Tuning a nanobody against the kinase CLK2

The nanobody covered a largely helical surface of the dual specificity protein kinase CLK2, where acidic and basic side chains lay among a few hydrophobic ones. All structures and binding effects described here were inferred by computation, not observed in experiments.

Target sequence: MLRCPDIRLIDFGSATFDHEHHSKVVSTRHYRAPEVILELGWAQPCDVWSIGCILFELHLGYTLFQTHDNREHLAMMERVVGPLPTGMVHSTKTRYYPGGRLDWSDRSSAGRYVRDNCRPLRNYLSRSDDDNHRRLFDVIEAMLVHEPSERLTAARALRHPAFDRVRAAASGSA

Starting nanobody: QVQLVESGGGLVQPGRSLRLSCAASGYTVESNRMAWYRQAPGKQRELVASIWRSGITNYADSVKGRFTISRDNGKNTVYLQMNSLKPEDTAVYYCNVDFSDYWGQGTQVTVSS

In silico complex, binder last:
């Protein structure tokens, strides 16, 4: 299985930063895709999810899914992105979704933490947000899709207008 | 109240083209992710194409290069231009907004000689 690749387009401004951030991705669970947590089998789309988490963190300065517990992680995903697709929930052999619902209580201290500290991705947008912010969040939302087959591919993500500056530098030998 | 009305399907010969339309109300196509899905008999519904708020598009590998998703914000309508149709494109095609659980009746596309 391929691990999250070294993404040179994200790192065009700093080789040191890319190395440090790449090491965090391969060693931390914060960027783990839902199909990995649910043990459904995975391929290249799981890296796209990780990239989306990294882009969020680089833009806003904090970890999107700051947790070390799988049930809490899934609860955060449902808060931030929305309910997991029924197909994934029914296919998992893990015990996180007994009877099709996450084994999670919104009334526990951890449940209150997730409710109070995780926001739907759309809540980071406003009508007054600048164009770069909106473009970047559109990419992040397209990468953080629960269904792996519906995620934006890494190749397609790099073509997004949010990366115009990076593509221009690469093509012009700036 | 949300309504999505698909149209433009039909029976066509392989190699021909069709253009599907999805008229939306209750949602603005400019402000939401819009997508086309299809479902052949006995198979699961699958993503065909999606278009996001900024205009970014995504396509299933089986249709890439042949199908084009687009929108007309003034008419609040999403389109799927389907070129070089093949028998395996035969399915009911559905429009969907923002991963919602709402599904209209869809429009049948049948590609057969």

Numbering ran sequentially along each chain, without an antibody scheme, so the nanobody ended at 113. The site stretched from the target's Arg122, across a helix bearing Asp138 and Glu141, to Val145, Glu150, Leu152, Arg156 and His160. Each design was built from and compared with the parent sequence, meaning the best one so far.

With Asn32Arg/Arg53Leu, predicted affinity decreased. In the starting nanobody, Asn32 in CDR1 hydrogen-bonded to the target's Arg122. Arg53 in CDR2 formed salt bridges with the target's Asp138 and Glu141, though it also lay near the like charge of Arg122. The design had no reliable pose, so it was unclear whether the new arginine could make up for the old one.

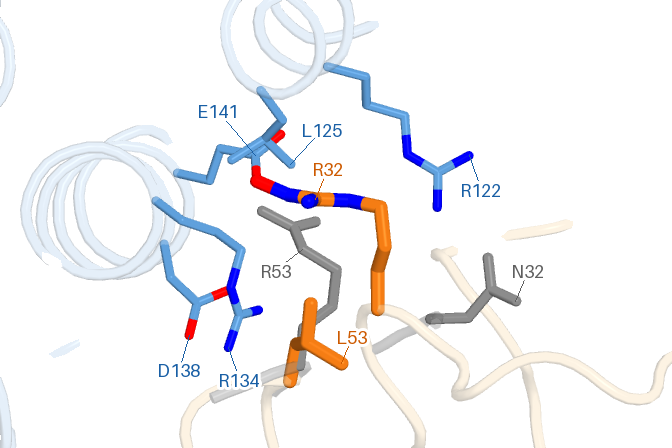
Asn32Arg/Arg53Leu near the target's Arg122, Asp138 and Glu141, with old side chains in gray, new ones in orange and target residues in blue. The close-ups each come from a single predicted structure, whose polar contacts are dashed; some don't hold up in repeat predictions, and the text doesn't count them.

Asn32Thr/Phe99Lys brought a large decrease in predicted affinity. Phe99 in CDR3 had packed against the target's Val145, a hydrophobic contact for which charged lysine seemed poorly suited. Threonine may also have missed the hydrogen bond to Arg122. No placement was trustworthy, and the two effects could not be separated.

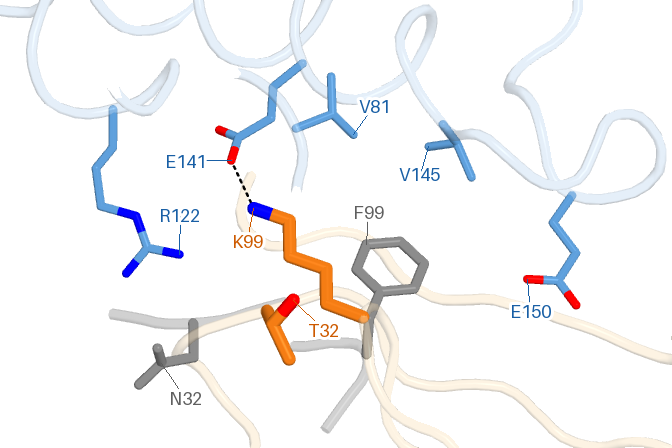
Asn32Thr/Phe99Lys with the target's Arg122, Glu141, Val145 and Glu150.

Val29Gly/Asn32Arg/Arg53Leu increased predicted affinity and became the parent sequence. Arg32 took over the salt bridges to the target's Asp138 and Glu141, while Leu53 only grazed Asp138, and the backbone of the nanobody's Ser31 lost its hydrogen bond to Arg122. Only Val29Gly distinguished this design from the first, yet neither valine nor glycine held a steady contact with the target. Glycine's flexibility perhaps let CDR1 bring Arg32 into position.

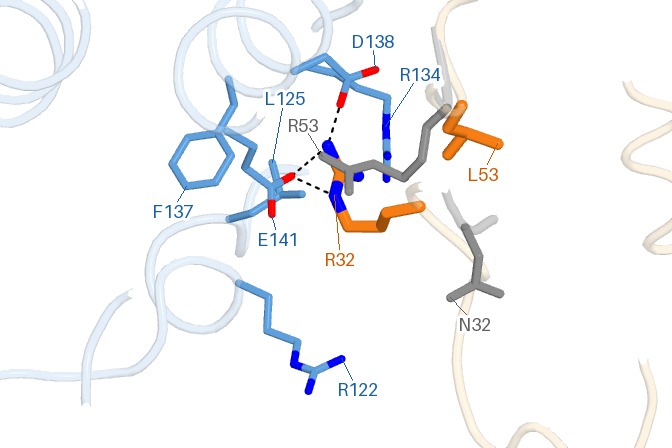
Asn32Arg/Arg53Leu with the target's Arg122, Leu125, Asp138 and Glu141.

For Phe99Ile, predicted affinity decreased sharply. Isoleucine kept the position hydrophobic, but its shorter, branched side chain probably could not cover the target's Val145 as the flat ring had. The complex could no longer be modelled with confidence.

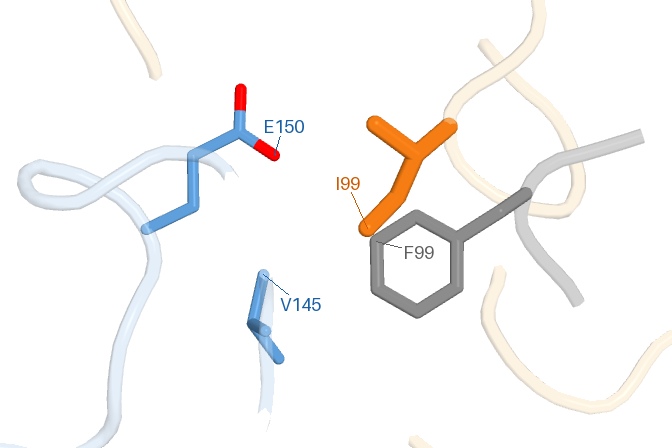
Phe99Ile beside the target's Val145 and Glu150.

Thr57Ile/Asn58Pro decreased predicted affinity by a wide margin. In CDR2, Thr57 had hydrogen-bonded to the target's Arg156 through both backbone and side chain, and Asn58 to the backbone of Glu150 and Arg151. Neither new side chain could form hydrogen bonds, and proline also restricts the backbone. These were plausible causes, though no dependable pose emerged to test them.

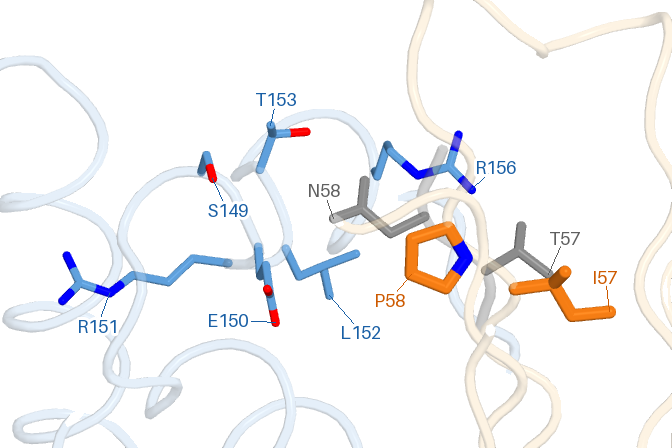
Thr57Ile/Asn58Pro with the target's Glu150, Arg151 and Arg156.

The combination Arg32Lys/Ser54Asp/Ile56Phe gave a large decrease in predicted affinity and left the binding mode unresolved. Ser54 in CDR2 had hydrogen-bonded to the target's Asp138, so an aspartate there would likely be repelled. Phenylalanine added bulk where Ile56 had fitted against Asp138, Val139, Leu152 and His160, and lysine might have spanned Asp138 and Glu141 less well than arginine. Any of them could have contributed.

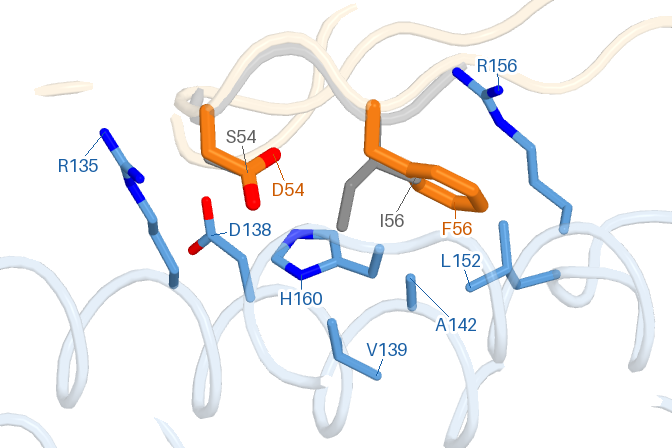
Ser54Asp/Ile56Phe laid onto the earlier design's pose, with the target's Asp138, Val139, Leu152 and His160.

Phe99Leu decreased predicted affinity steeply, and no convincing pose was found. Leucine branches farther from the backbone than isoleucine but was no better a substitute, which suggested that the contact with the target's Val145 needed the ring's shape as well as its hydrophobicity.

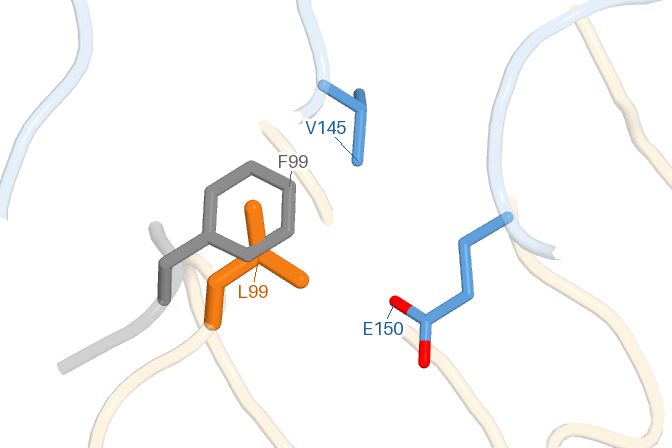
Phe99Leu next to the target's Val145 and Glu150.

With Ser31Ile/Ile56Leu, predicted affinity increased, and both replacements entered the parent sequence. Position 31 in CDR1 had no stable contact before or after. Leu56 kept the packing against the target's Asp138 and Val139 but gave up Leu152 and His160, while the nanobody's Asn58 exchanged a hydrogen bond to the backbone of Glu150 for one to that of Thr153. CDR2 may have settled differently, but the contacts did not clearly explain the gain or assign it to either replacement.

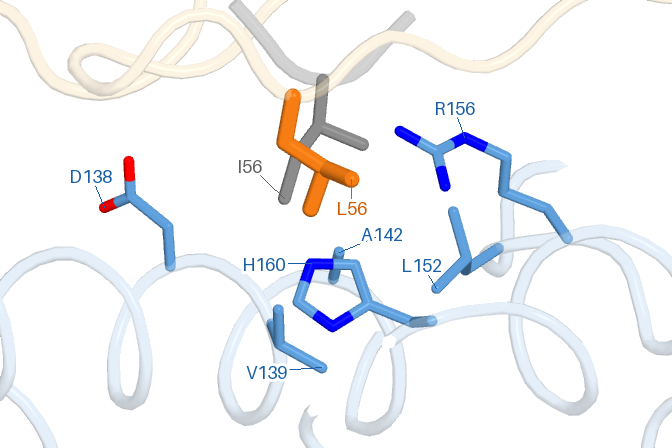
Ile56Leu among the target's Asp138, Val139, Leu152 and His160.

Leu56Trp produced a large decrease in predicted affinity. Tryptophan touched the target's Asp138, Ala142, Leu152 and His160 but left Val139. Elsewhere, the nanobody's Glu30 gained a hydrogen bond to Arg122, and its Tyr59 and Asp61 reached Arg156. However, its Leu47, Trp52 and Ser54 lost their packing against Glu150, Asp138 and Arg135, respectively. The bulky ring seemed to have shifted the nanobody, at a cost the new contacts did not repay.

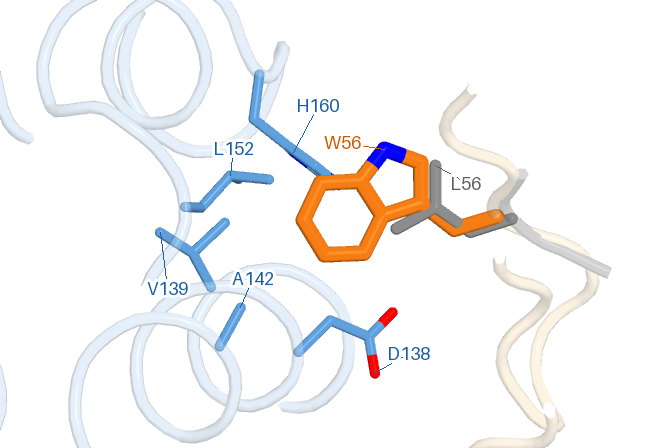
Leu56Trp with the old binder laid onto the new pose, near the target's Asp138, Val139, Ala142, Leu152 and His160.

After Arg32Ile/Asn58Ser, predicted affinity decreased greatly and the pose was uncertain. Arg32 had packed against the target's Arg122 and Leu125 besides pairing with Asp138 and Glu141, and isoleucine had no charge to offer those carboxylates. The shorter serine may also have fallen short of the backbone of Arg151 and Thr153, which Asn58 had bonded.

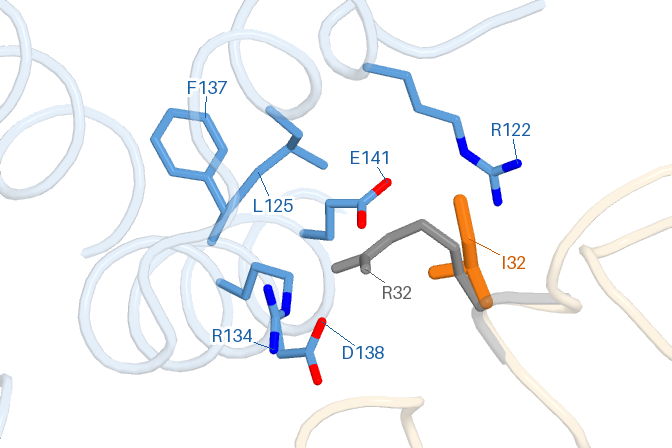
Arg32Ile laid onto the earlier design's pose, with the target's Arg122, Leu125, Asp138 and Glu141.

Glu30Lys/Leu56Asp/Tyr59Phe led to a major decrease in predicted affinity, with no credible pose. Glu30 in CDR1 had only brushed the target's Arg122, and Tyr59 in CDR2 had no lasting contact. Aspartate at 56 was the likeliest suspect, since it put a negative charge where leucine had packed against the target's Asp138 and Val139, but it was not tested alone.

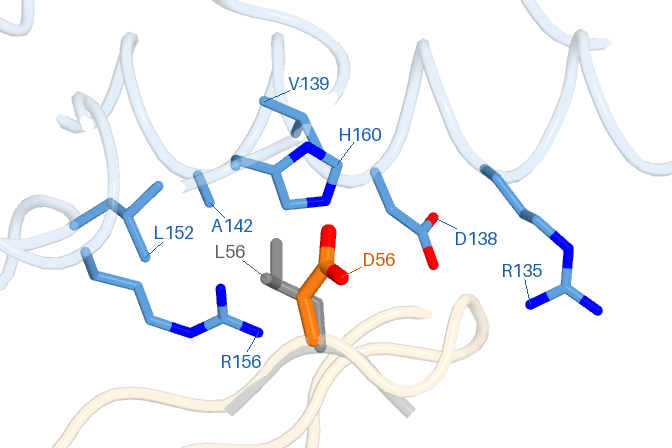
Leu56Asp laid onto the earlier design's pose, with the target's Asp138, Val139 and Leu152.

Asp98Val decreased predicted affinity substantially. Asp98 in CDR3 had formed a salt bridge with the target's Arg122, whereas valine made no steady contact. With nothing else replaced, this was good evidence that the charge pair mattered in the model.

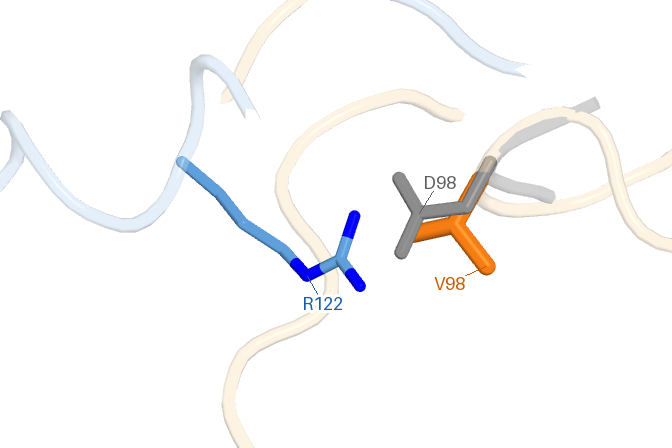
Asp98Val opposite the target's Arg122.

For Leu56Ala, the decrease in predicted affinity was large. Alanine lost the packing against the target's Asp138 and Val139 and merely skimmed His160. Its neighbors suffered too, as Ser54 let go of the target's Arg135, and Asn58 of Leu152 and Thr153. Together with the tryptophan result, this suggested that a medium-sized hydrophobic side chain at 56 seated the surrounding loop.

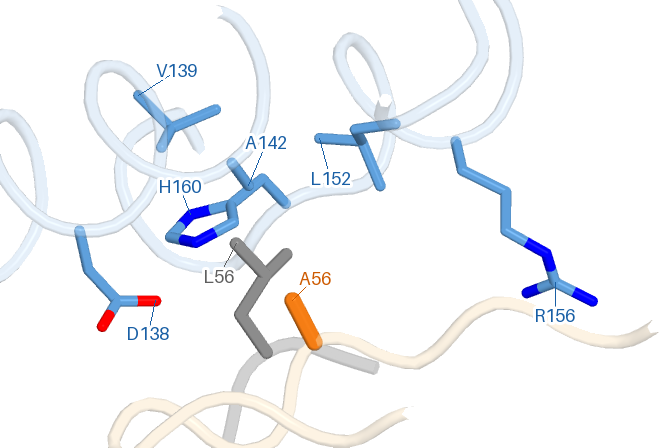
Leu56Ala with the target's Asp138, Val139, Leu152 and His160.

Leu53Val left predicted affinity essentially unchanged, and the parent sequence kept leucine. Both side chains made only glancing contact with the target's Asp138, so there was probably little packing to lose. The nanobody's Asn58 dropped its hydrogen bond to the backbone of Thr153 without evident cost.

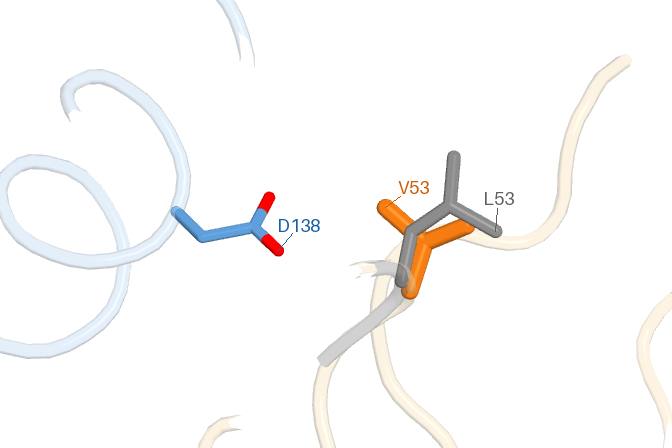
Leu53Val near the target's Asp138.

With Phe99Tyr, predicted affinity decreased sharply. The ring still packed against the target's Val145, and the only contact lost was the bond from Asn58 to Thr153, which had just appeared dispensable. The contacts therefore did not explain the result. The added hydroxyl may have been crowded or poorly solvated.

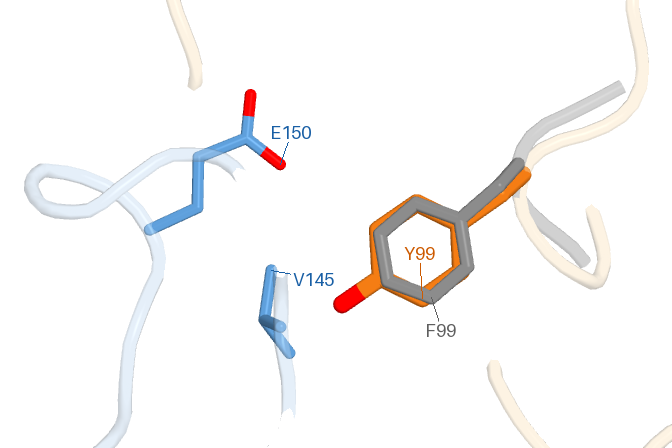
Phe99Tyr with the target's Val145 and Glu150.

Leu53Tyr increased predicted affinity and was carried into the parent sequence. Tyrosine lightly touched the target's Arg134 as well as Asp138, while the nanobody's Ser54 stopped packing against Asp138 but kept its hydrogen bonds. A longer side chain with a polar tip may have suited this charged rim, although such faint contacts offered little explanation.

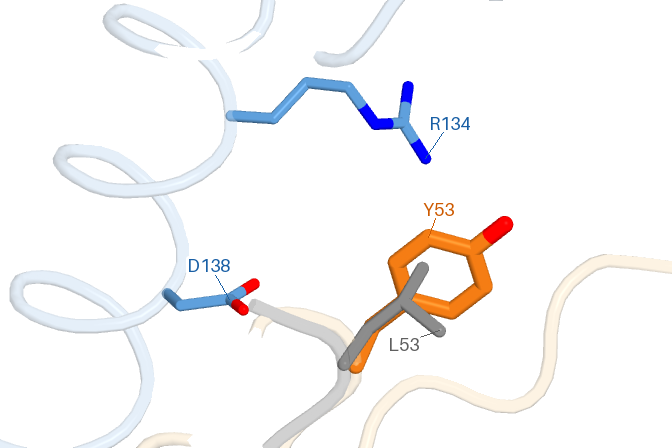
Leu53Tyr beside the target's Arg134 and Asp138.

Ser54Leu decreased predicted affinity. Leucine kept the backbone hydrogen bond to the target's Asp138 and packed against Arg134 as well as Arg135, and the nanobody's Leu56 regained contact with Asp138. The bond from the serine hydroxyl to Asp138 was gone, however, and it was apparently worth more than the added packing.

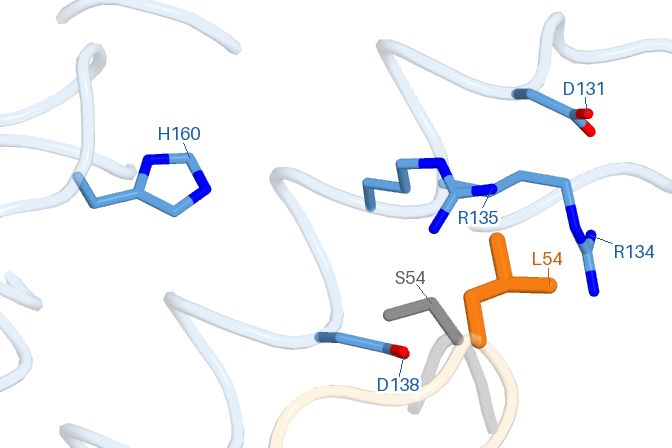
Ser54Leu with the target's Arg134, Arg135 and Asp138.

Arg32Pro/Leu56Asn/Asn58Gly caused a large decrease in predicted affinity, and the nanobody could not be placed reliably. Proline removed the charge that paired with the target's Asp138 and Glu141, and asparagine put a polar group where leucine had packed against Val139 and Leu152. Asn58 by then only grazed the target's Glu150, Arg151 and Leu152, but glycine could have loosened CDR2. Their separate effects remained unknown.

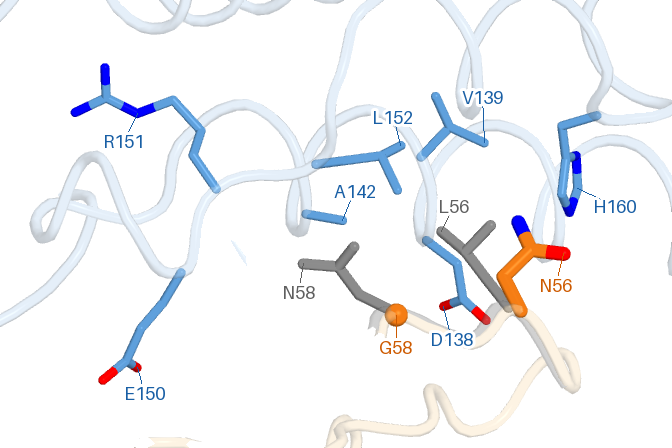
Leu56Asn/Asn58Gly laid onto the earlier design's pose, with the target's Val139, Glu150, Arg151 and Leu152.

The best design overall carried Val29Gly/Ser31Ile/Asn32Arg/Arg53Tyr/Ile56Leu relative to the start. Its predicted affinity was far higher, and its interface was modelled with confidence.

Final nanobody: QVQLVESGGGLVQPGRSLRLSCAASGYTGEIRRMAWYRQAPGKQRELVASIWYSGLTNYADSVKGRFTISRDNGKNTVYLQMNSLKPEDTAVYYCNVDFSDYWGQGTQVTVSS

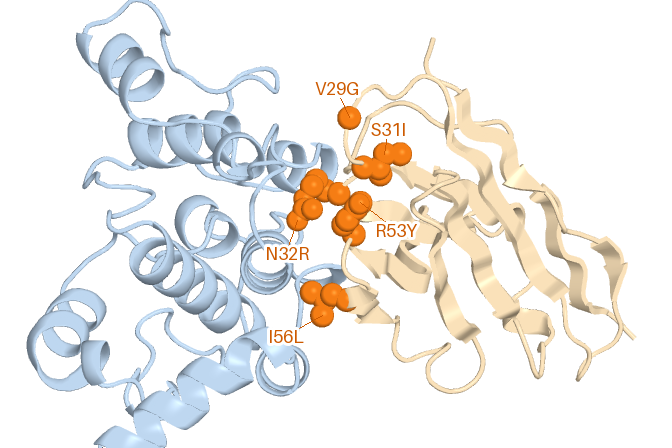
The whole final complex, with the target in pale blue, the nanobody in pale orange and side chains that differ from the start as orange spheres.

Against this surface, the predictions favored matched charges around a few closely fitted hydrophobic contacts. The nanobody's Arg32 served the target's Asp138 and Glu141, in a swap that paid off only with glycine at 29, and its Asp98 served Arg122. Position 54 favored serine for its hydrogen bond to Asp138, position 56 a medium aliphatic side chain against Val139 and Leu152, and position 99 phenylalanine against Val145. Position 53 was more tolerant and did best with tyrosine.

The rest of the final interface was never tested by single replacements. The nanobody's Arg33, Tyr37 and Leu47 surrounded the target's Glu150, its Trp52 lay on Asp138, Glu141 and Ala142, its Glu30 paired with Arg134, and the backbone of its Thr57 bonded to Arg156.

The predictions argued against removing the charge at 98, trading the hydroxyl at 54 for bulk, making 56 much larger or smaller, and even conservative replacements of Phe99. On weaker evidence from combined replacements, they also disfavored giving up Arg32, putting proline or glycine at 58, and placing acidic side chains near the target's Asp138.